# Nanobody variants against the NrdR ATP-cone domain

The starting design is a 119-residue nanobody that rests its three CDR loops and part of its framework on a largely helical face of the ATP-cone domain of Acinetobacter baumannii NrdR, a transcriptional repressor.

Target sequence: PRVIKSNGKNEPFDEAKLRRSLMHALQKRPVTQEQIETVLSDIQLQIRRLGERDVKSRTIGEIVMQSLFALDHVAYVRFASVYQDFQDVEA

Starting nanobody: QVQLQESGGGLVQAGGSLRLSCAASERISSFRTMGWYRQAPGKEREFVATIADDGNTLYADSVKGRFTISRDNAKNTVYLQMNSLKPEDTAVYYCAAVQLRNTLFLRYWGQGTQVTVSS

Predicted starting complex, target first:
Amino acid sequence: PRVIKSNGKNEPFDEAKLRRSLMHALQKRPVTQEQIETVLSDIQLQIRRLGERDVKSRTIGEIVMQSLFALDHVAYVRFASVYQDFQDVEA
Amino acid sequence: QVQLQESGGGLVQAGGSLRLSCAASERISSFRTMGWYRQAPGKEREFVATIADDGNTLYADSVKGRFTISRDNAKNTVYLQMNSLKPEDTAVYYCAAVQLRNTLFLRYWGQGTQVTVSS
């Protein structure tokens, strides 16, 4: 799908950026690489099941936040500090 | 197989309140989180609220201060208290649960309950 950023720009969904963001939030957290892979798969499945061609970056951020909240609370807090800027950070 | 059963939906006037319940077929202590999502016609399904096994909660900005999620382990049920309801809260509300088993992140969904807020 394509991502509609908060500034109105429309970009392809960047799976590698999602992975890097999750890995950063999960740095030094007690989660296994397999848990990281399965949560990534779940997030991507949730995005696809929205059925939308264009998805707001805020919606993707919410999916990621509630998934991290479930996986590891500390990682959730880290991600939440930049949550509404996922994939479209504006200075 | 995990089953989630929602109840408590209905028709209510704007400004009113409803309390949704979600009963699980197994002990809710086995779930890392339980929560609520909603989907209005023609819109994408959106997150509403979730509560973790440690009692921590998370709310969507659109419902903060109006909705409260809680859990009752003895009754094996999660509740969503919805106050100050607005027409834009009209949607099918789904219960969801997450289980962390070994290396798996497992998500389960209920069938949904309709909430309609009239102006």

CDR1 and CDR2 gather around target Phe69 and Ala70, while CDR3 follows the target from Glu34 to Gln46. Framework residues Tyr37 and Phe47 meet target Gln66. Numbering is sequential along each chain rather than by an antibody scheme.

All structures and binding effects here are computed and would need confirming by experiment. Each mutant is compared with the parent sequence, the best design so far, which changes only where stated.

## 1. T33S

Binder Thr33, in CDR1, rests against target Phe69 and Ala70. In this model, T33S appears to leave binding about the same. Serine only grazes Ala70, suggesting that threonine's extra methyl group contributes little.

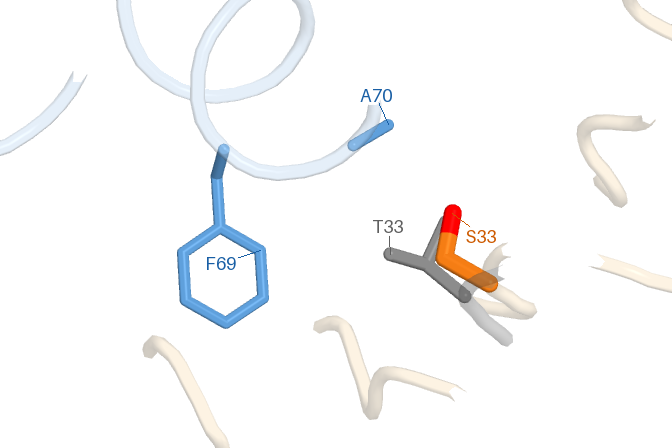
T33S beside target Phe69 and Ala70, with the old side chain gray, the new one orange and target residues blue. Dashes in these pictures mark polar contacts in a single prediction; the discussion ignores those that don't recur across predictions.

## 2. L100Y

Leu100, in CDR3, brushes target Ala70 and Leu71. The L100Y mutant underperforms the parent sequence in predicted binding. No reliable pose emerges, so the cause is unclear, though the larger ring may fit poorly.

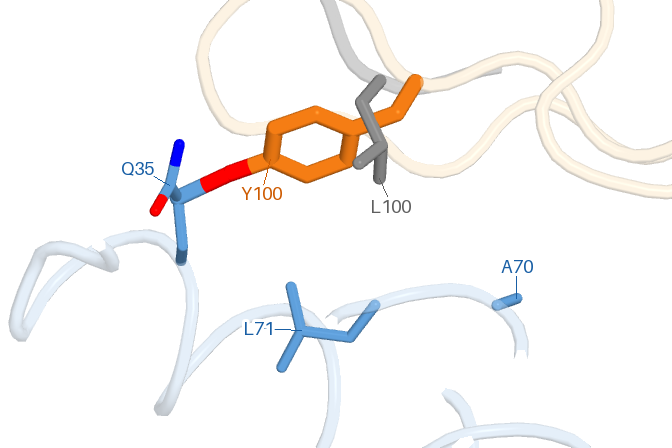
L100Y with target Gln35, Ala70 and Leu71.

## 3. R107E

Arg107, in CDR3, forms a salt bridge with target Asp42, touches Gln46 and hydrogen-bonds to Gln66 and Ser67. On this prediction, R107E would make binding much weaker. The mutant cannot be placed confidently, but reversing the charge probably turns attraction to Asp42 into repulsion.

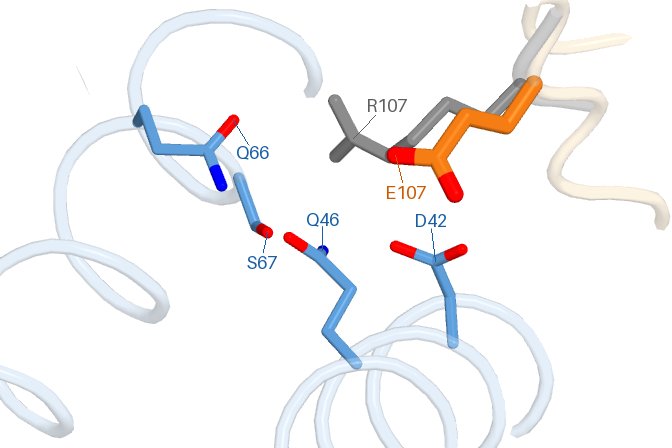
R107E overlaid on the parent pose, with target Asp42, Gln46, Gln66 and Ser67.

## 4. N56R

Asn56, in CDR2, lies against target Phe69. In this model, N56R appears to improve binding, and it joins the parent sequence. Arginine keeps that contact and adds packing and a hydrogen bond with target His73, so its longer reach likely helps.

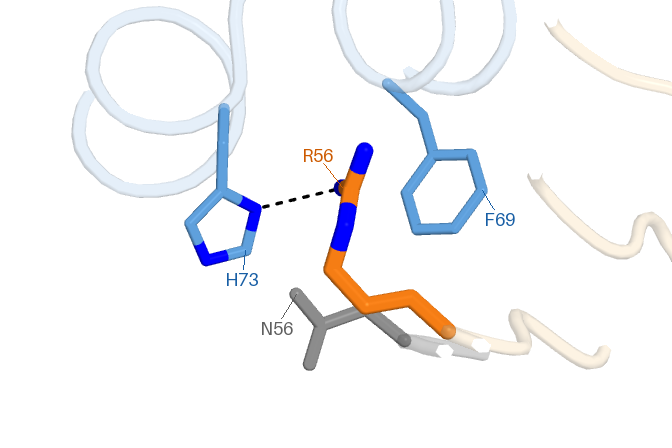
N56R with target Phe69 and His73.

## 5. R56L

Binder Arg56 now spans target Phe69 and His73. The R56L mutant's predicted binding roughly parallels the parent sequence, so arginine stays. Leucine touches both residues without the hydrogen bond, suggesting that packing may suffice. Other contacts also shift, however, and new bonds from binder Arg32 and Asp54 to His73 could compensate.

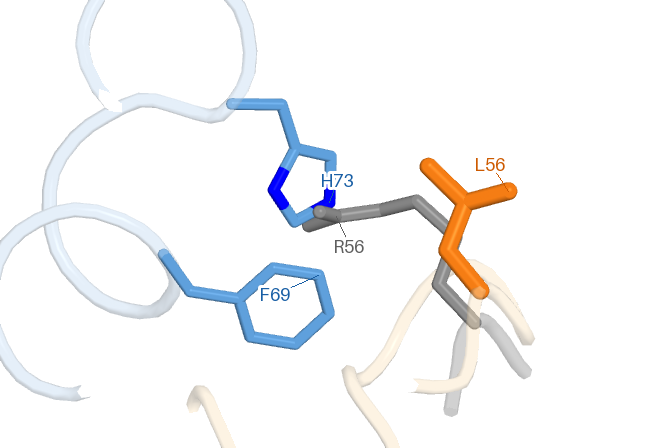
R56L with target Phe69 and His73.

## 6. R107S

Binder Arg107 pairs with target Asp42 and bonds to Gln66 and Ser67. R107S is predicted to make binding far weaker. No dependable pose results. Serine is short and neutral, so losing arginine's interactions seems costly even without charge repulsion.

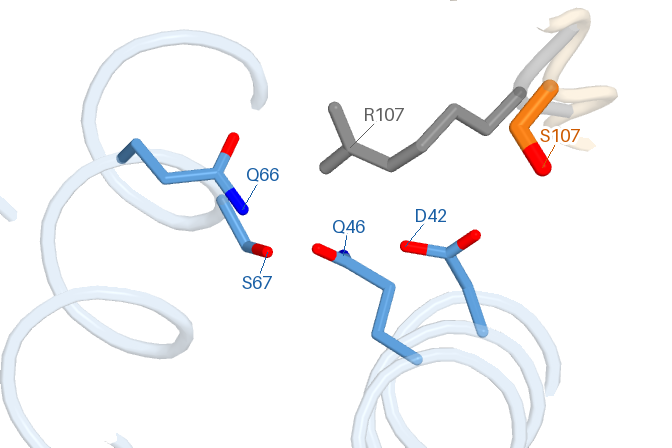
R107S overlaid on the parent pose, with target Asp42, Gln46, Gln66 and Ser67.

## 7. R56G

Binder Arg56 leans on target Phe69 and bonds to His73. In this model, R56G appears to leave the nanobody far worse at binding. Its placement is uncertain, but removing the side chain presumably sacrifices packing and may loosen CDR2.

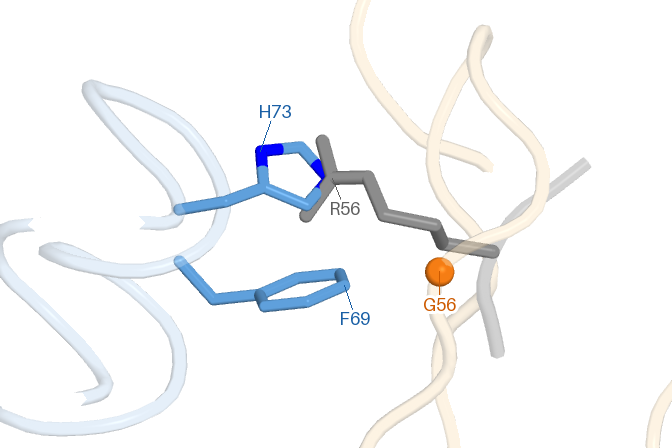
R56G with target Phe69 and His73.

## 8. R32Y

Arg32, in CDR1, touches target Ala70 and hydrogen-bonds to its backbone. The R32Y mutant falls far below the parent sequence in predicted binding. The model settles on no clear pose; a rigid ring may be unable to reproduce arginine's backbone bond.

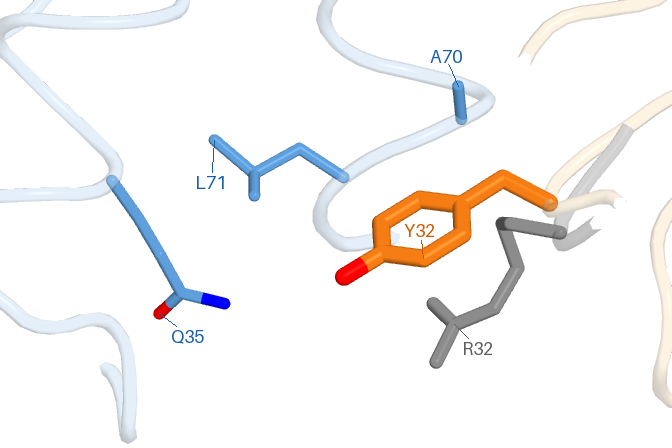
R32Y with target Gln35, Ala70 and Leu71.

## 9. F105T

Phe105, in CDR3, nestles among target Thr38, Val39, Asp42, Ser67, Ala70 and Leu71, its backbone bonded to Thr38. On this prediction, F105T would weaken binding sharply. No trustworthy pose is available, but threonine is probably too small to fill this pocket.

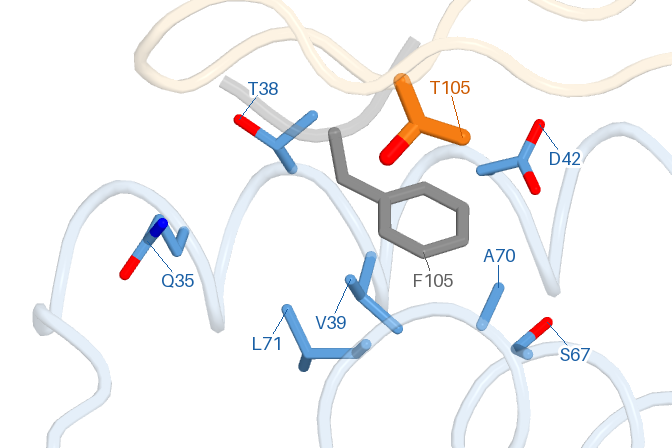
F105T with target Thr38, Val39, Asp42, Ser67, Ala70 and Leu71.

## 10. V98F

Val98, in CDR3, sits against target Ala70. In this model, V98F appears to impair binding greatly. The resulting arrangement is uncertain, though a phenyl ring plausibly crowds a space suited to valine.

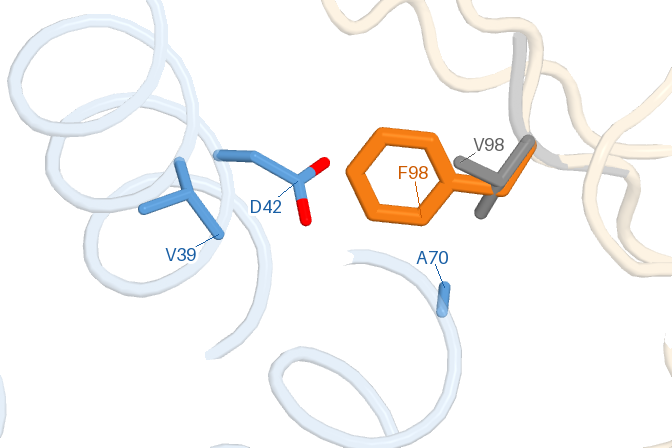
V98F overlaid on the parent pose, with target Val39, Asp42 and Ala70.

## 11. F105Y

Binder Phe105 fills the pocket lined by target Val39, Ser67 and Leu71. The F105Y mutant outperforms the parent sequence in predicted binding and replaces it. Tyrosine keeps most of the packing and bonds to the Ser67 backbone, while binder Arg107 loses its bond to that residue. The hydroxyl may explain the gain, although its bond does not persist in later models.

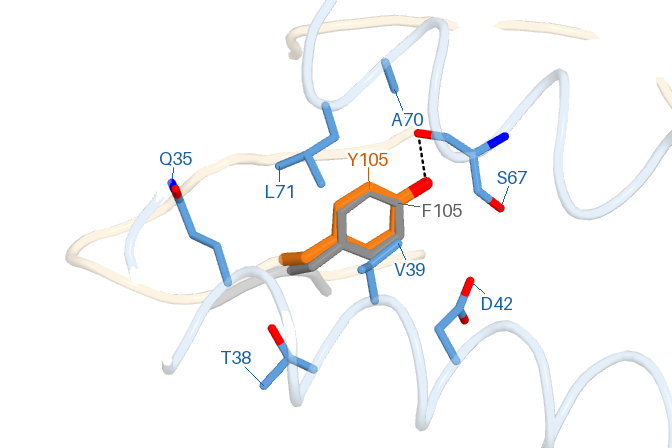
F105Y with target Thr38, Val39, Asp42, Ser67, Ala70 and Leu71.

## 12. L58H

Leu58, in CDR2, contacts target Gln66, Phe69 and Tyr76. On this prediction, L58H would make binding much weaker. The mutant has no convincing pose, and polar histidine may be a poor match for this largely aromatic patch.

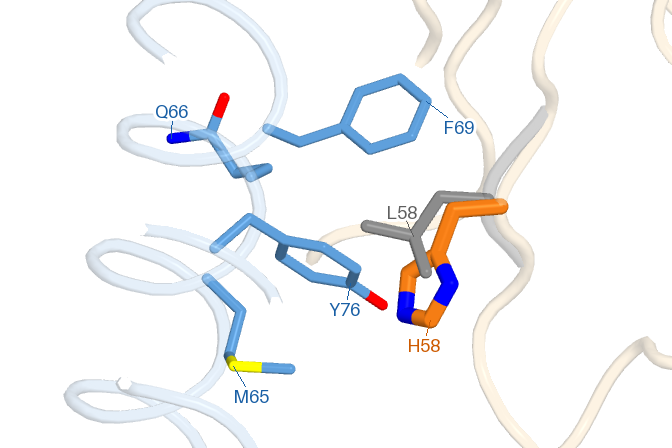
L58H overlaid on the parent pose, with target Met65, Gln66, Phe69 and Tyr76.

## 13. R56Y

Binder Arg56 covers target Phe69 and hydrogen-bonds to His73. In this model, R56Y appears to leave binding far worse. Tyrosine touches both without the bond, and binder Leu58 and Thr103 lose packing against target Gln66 and Glu34, respectively. Leucine at position 56 also lacks the bond yet is tolerated, so ring shape is a likelier cause, though the contacts do not settle it.

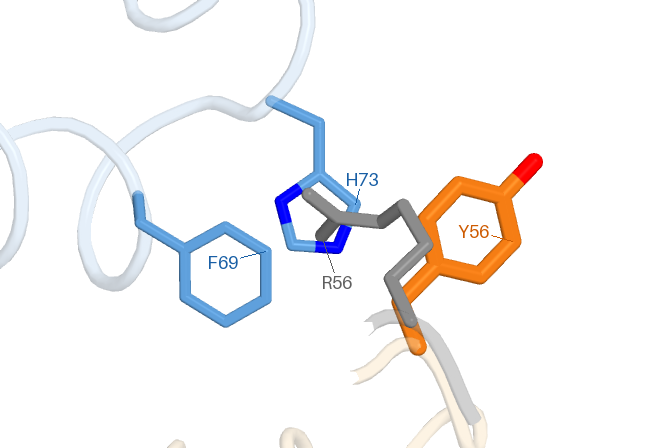
R56Y with target Phe69 and His73.

## 14. L58V

Binder Leu58 reaches target Gln66, Phe69 and Tyr76. The L58V mutant's computed binding trails the parent sequence by a wide margin. Its pose is unresolved. Valine is nonpolar but shorter, which together with L58H suggests that both reach and hydrophobicity matter.

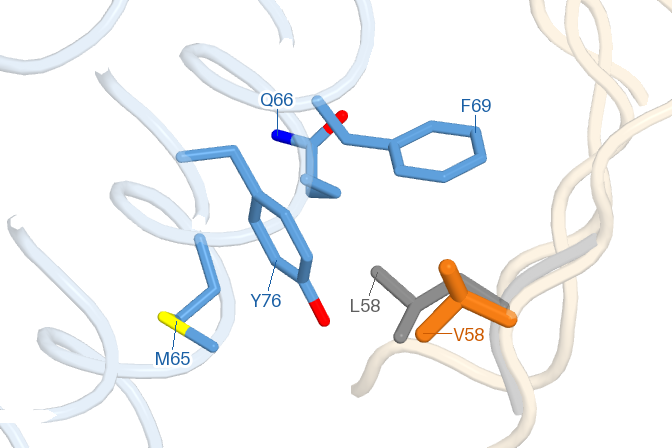
L58V overlaid on the parent pose, with target Met65, Gln66, Phe69 and Tyr76.

## 15. T103R

Thr103, in CDR3, hydrogen-bonds to target Glu34 and pairs backbone to backbone with Gln35. On this prediction, T103R would strengthen binding, and the edit is carried forward. Arginine keeps the backbone pairing, forms a salt bridge with Glu34 and adds packing and a backbone bond with target Thr32. Binder Leu104 also meets Glu34. Charge pairing probably drives the gain.

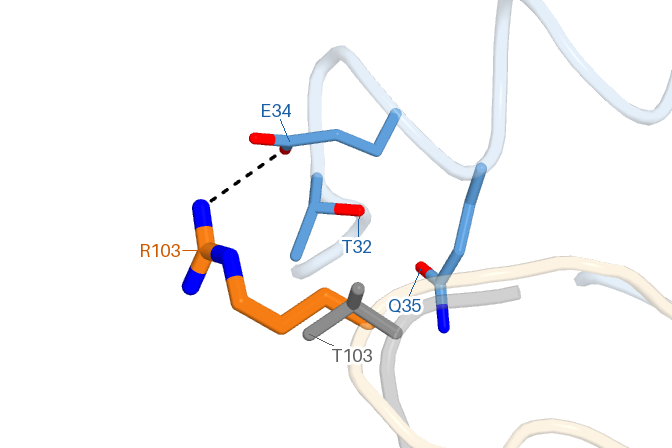
T103R with target Thr32, Glu34 and Gln35.

## 16. T57M

Thr57, in CDR2, only skims target Phe69. In this model, T57M appears to leave binding essentially unchanged, so threonine stays. Methionine makes equally little contact, which likely explains the neutral result.

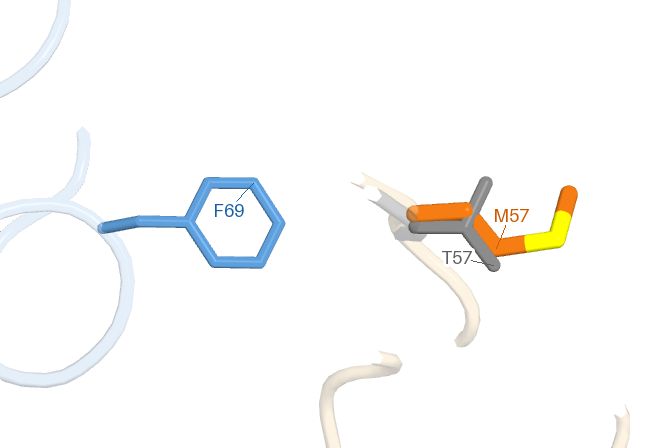
T57M with target Phe69.

## 17. R103Y

Binder Arg103 engages target Thr32 and Gln35 and pairs with the charge of Glu34. The R103Y mutant underperforms the parent sequence in predicted binding. Tyrosine preserves the other contacts but loses the salt bridge, supporting a role for positive charge here.

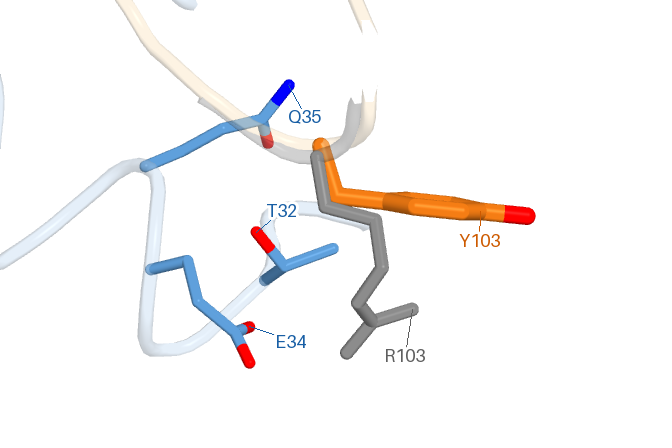
R103Y with target Thr32, Glu34 and Gln35.

## 18. Y105W

Binder Tyr105 sits among target Thr38, Val39, Asp42, Ala70 and Leu71. On this prediction, Y105W would make binding far weaker. Tryptophan stays in the pocket and gains a bond to Asp42, but binder Val98 loses its Ala70 contact and binder Arg103 loses its backbone bonds to target Thr32 and Gln35. The larger ring may displace CDR3.

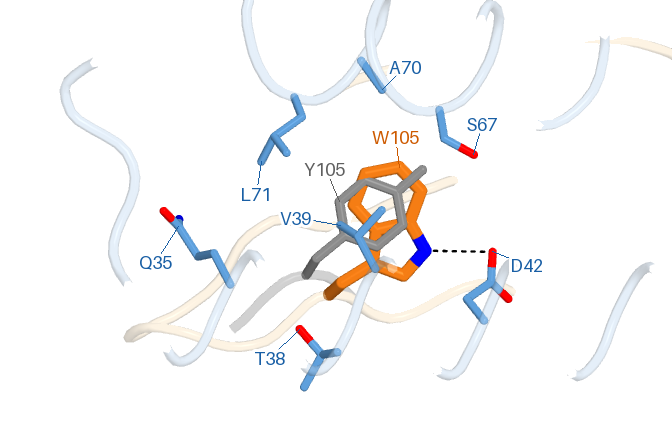
Y105W with target Thr38, Val39, Asp42, Ser67, Ala70 and Leu71.

## Final design and target preferences

The best design is N56R/T103R/F105Y. It is predicted to bind far better than the start, with moderate confidence in the modelled interface.

Final sequence: QVQLQESGGGLVQAGGSLRLSCAASERISSFRTMGWYRQAPGKEREFVATIADDGRTLYADSVKGRFTISRDNAKNTVYLQMNSLKPEDTAVYYCAAVQLRNRLYLRYWGQGTQVTVSS

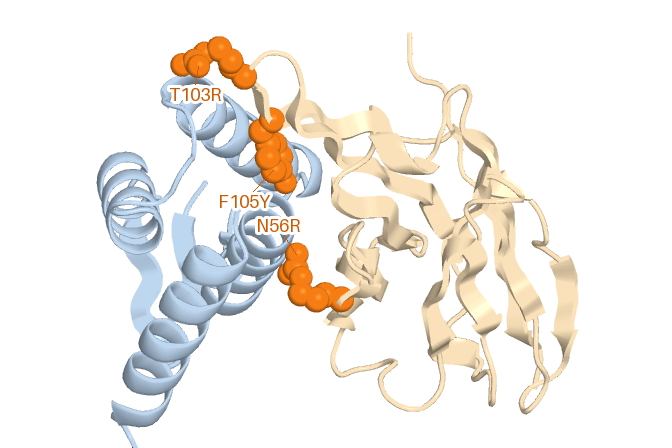
The final complex, with the target pale blue, the binder pale orange and the side chains of N56R/T103R/F105Y as orange spheres.

The predictions favor a single aromatic ring at binder position 105, preferably tyrosine, flanked by arginines at 103 and 107 that pair with target Glu34 and Asp42. Around target Phe69, they favor leucine at binder position 58 and arginine or leucine at 56, reaching target His73. Beside target Ala70, they favor keeping binder Arg32 and the compact Val98. Binder positions 33 and 57 tolerate the one edit tried at each.

They disfavor aromatic replacements at binder positions 32, 56, 98 and 100, glycine at 56, and a shorter or more polar residue at 58. Losing the positive charge at 103 or 107 is also predicted to weaken binding, as is a side chain as small as threonine or as large as tryptophan at 105.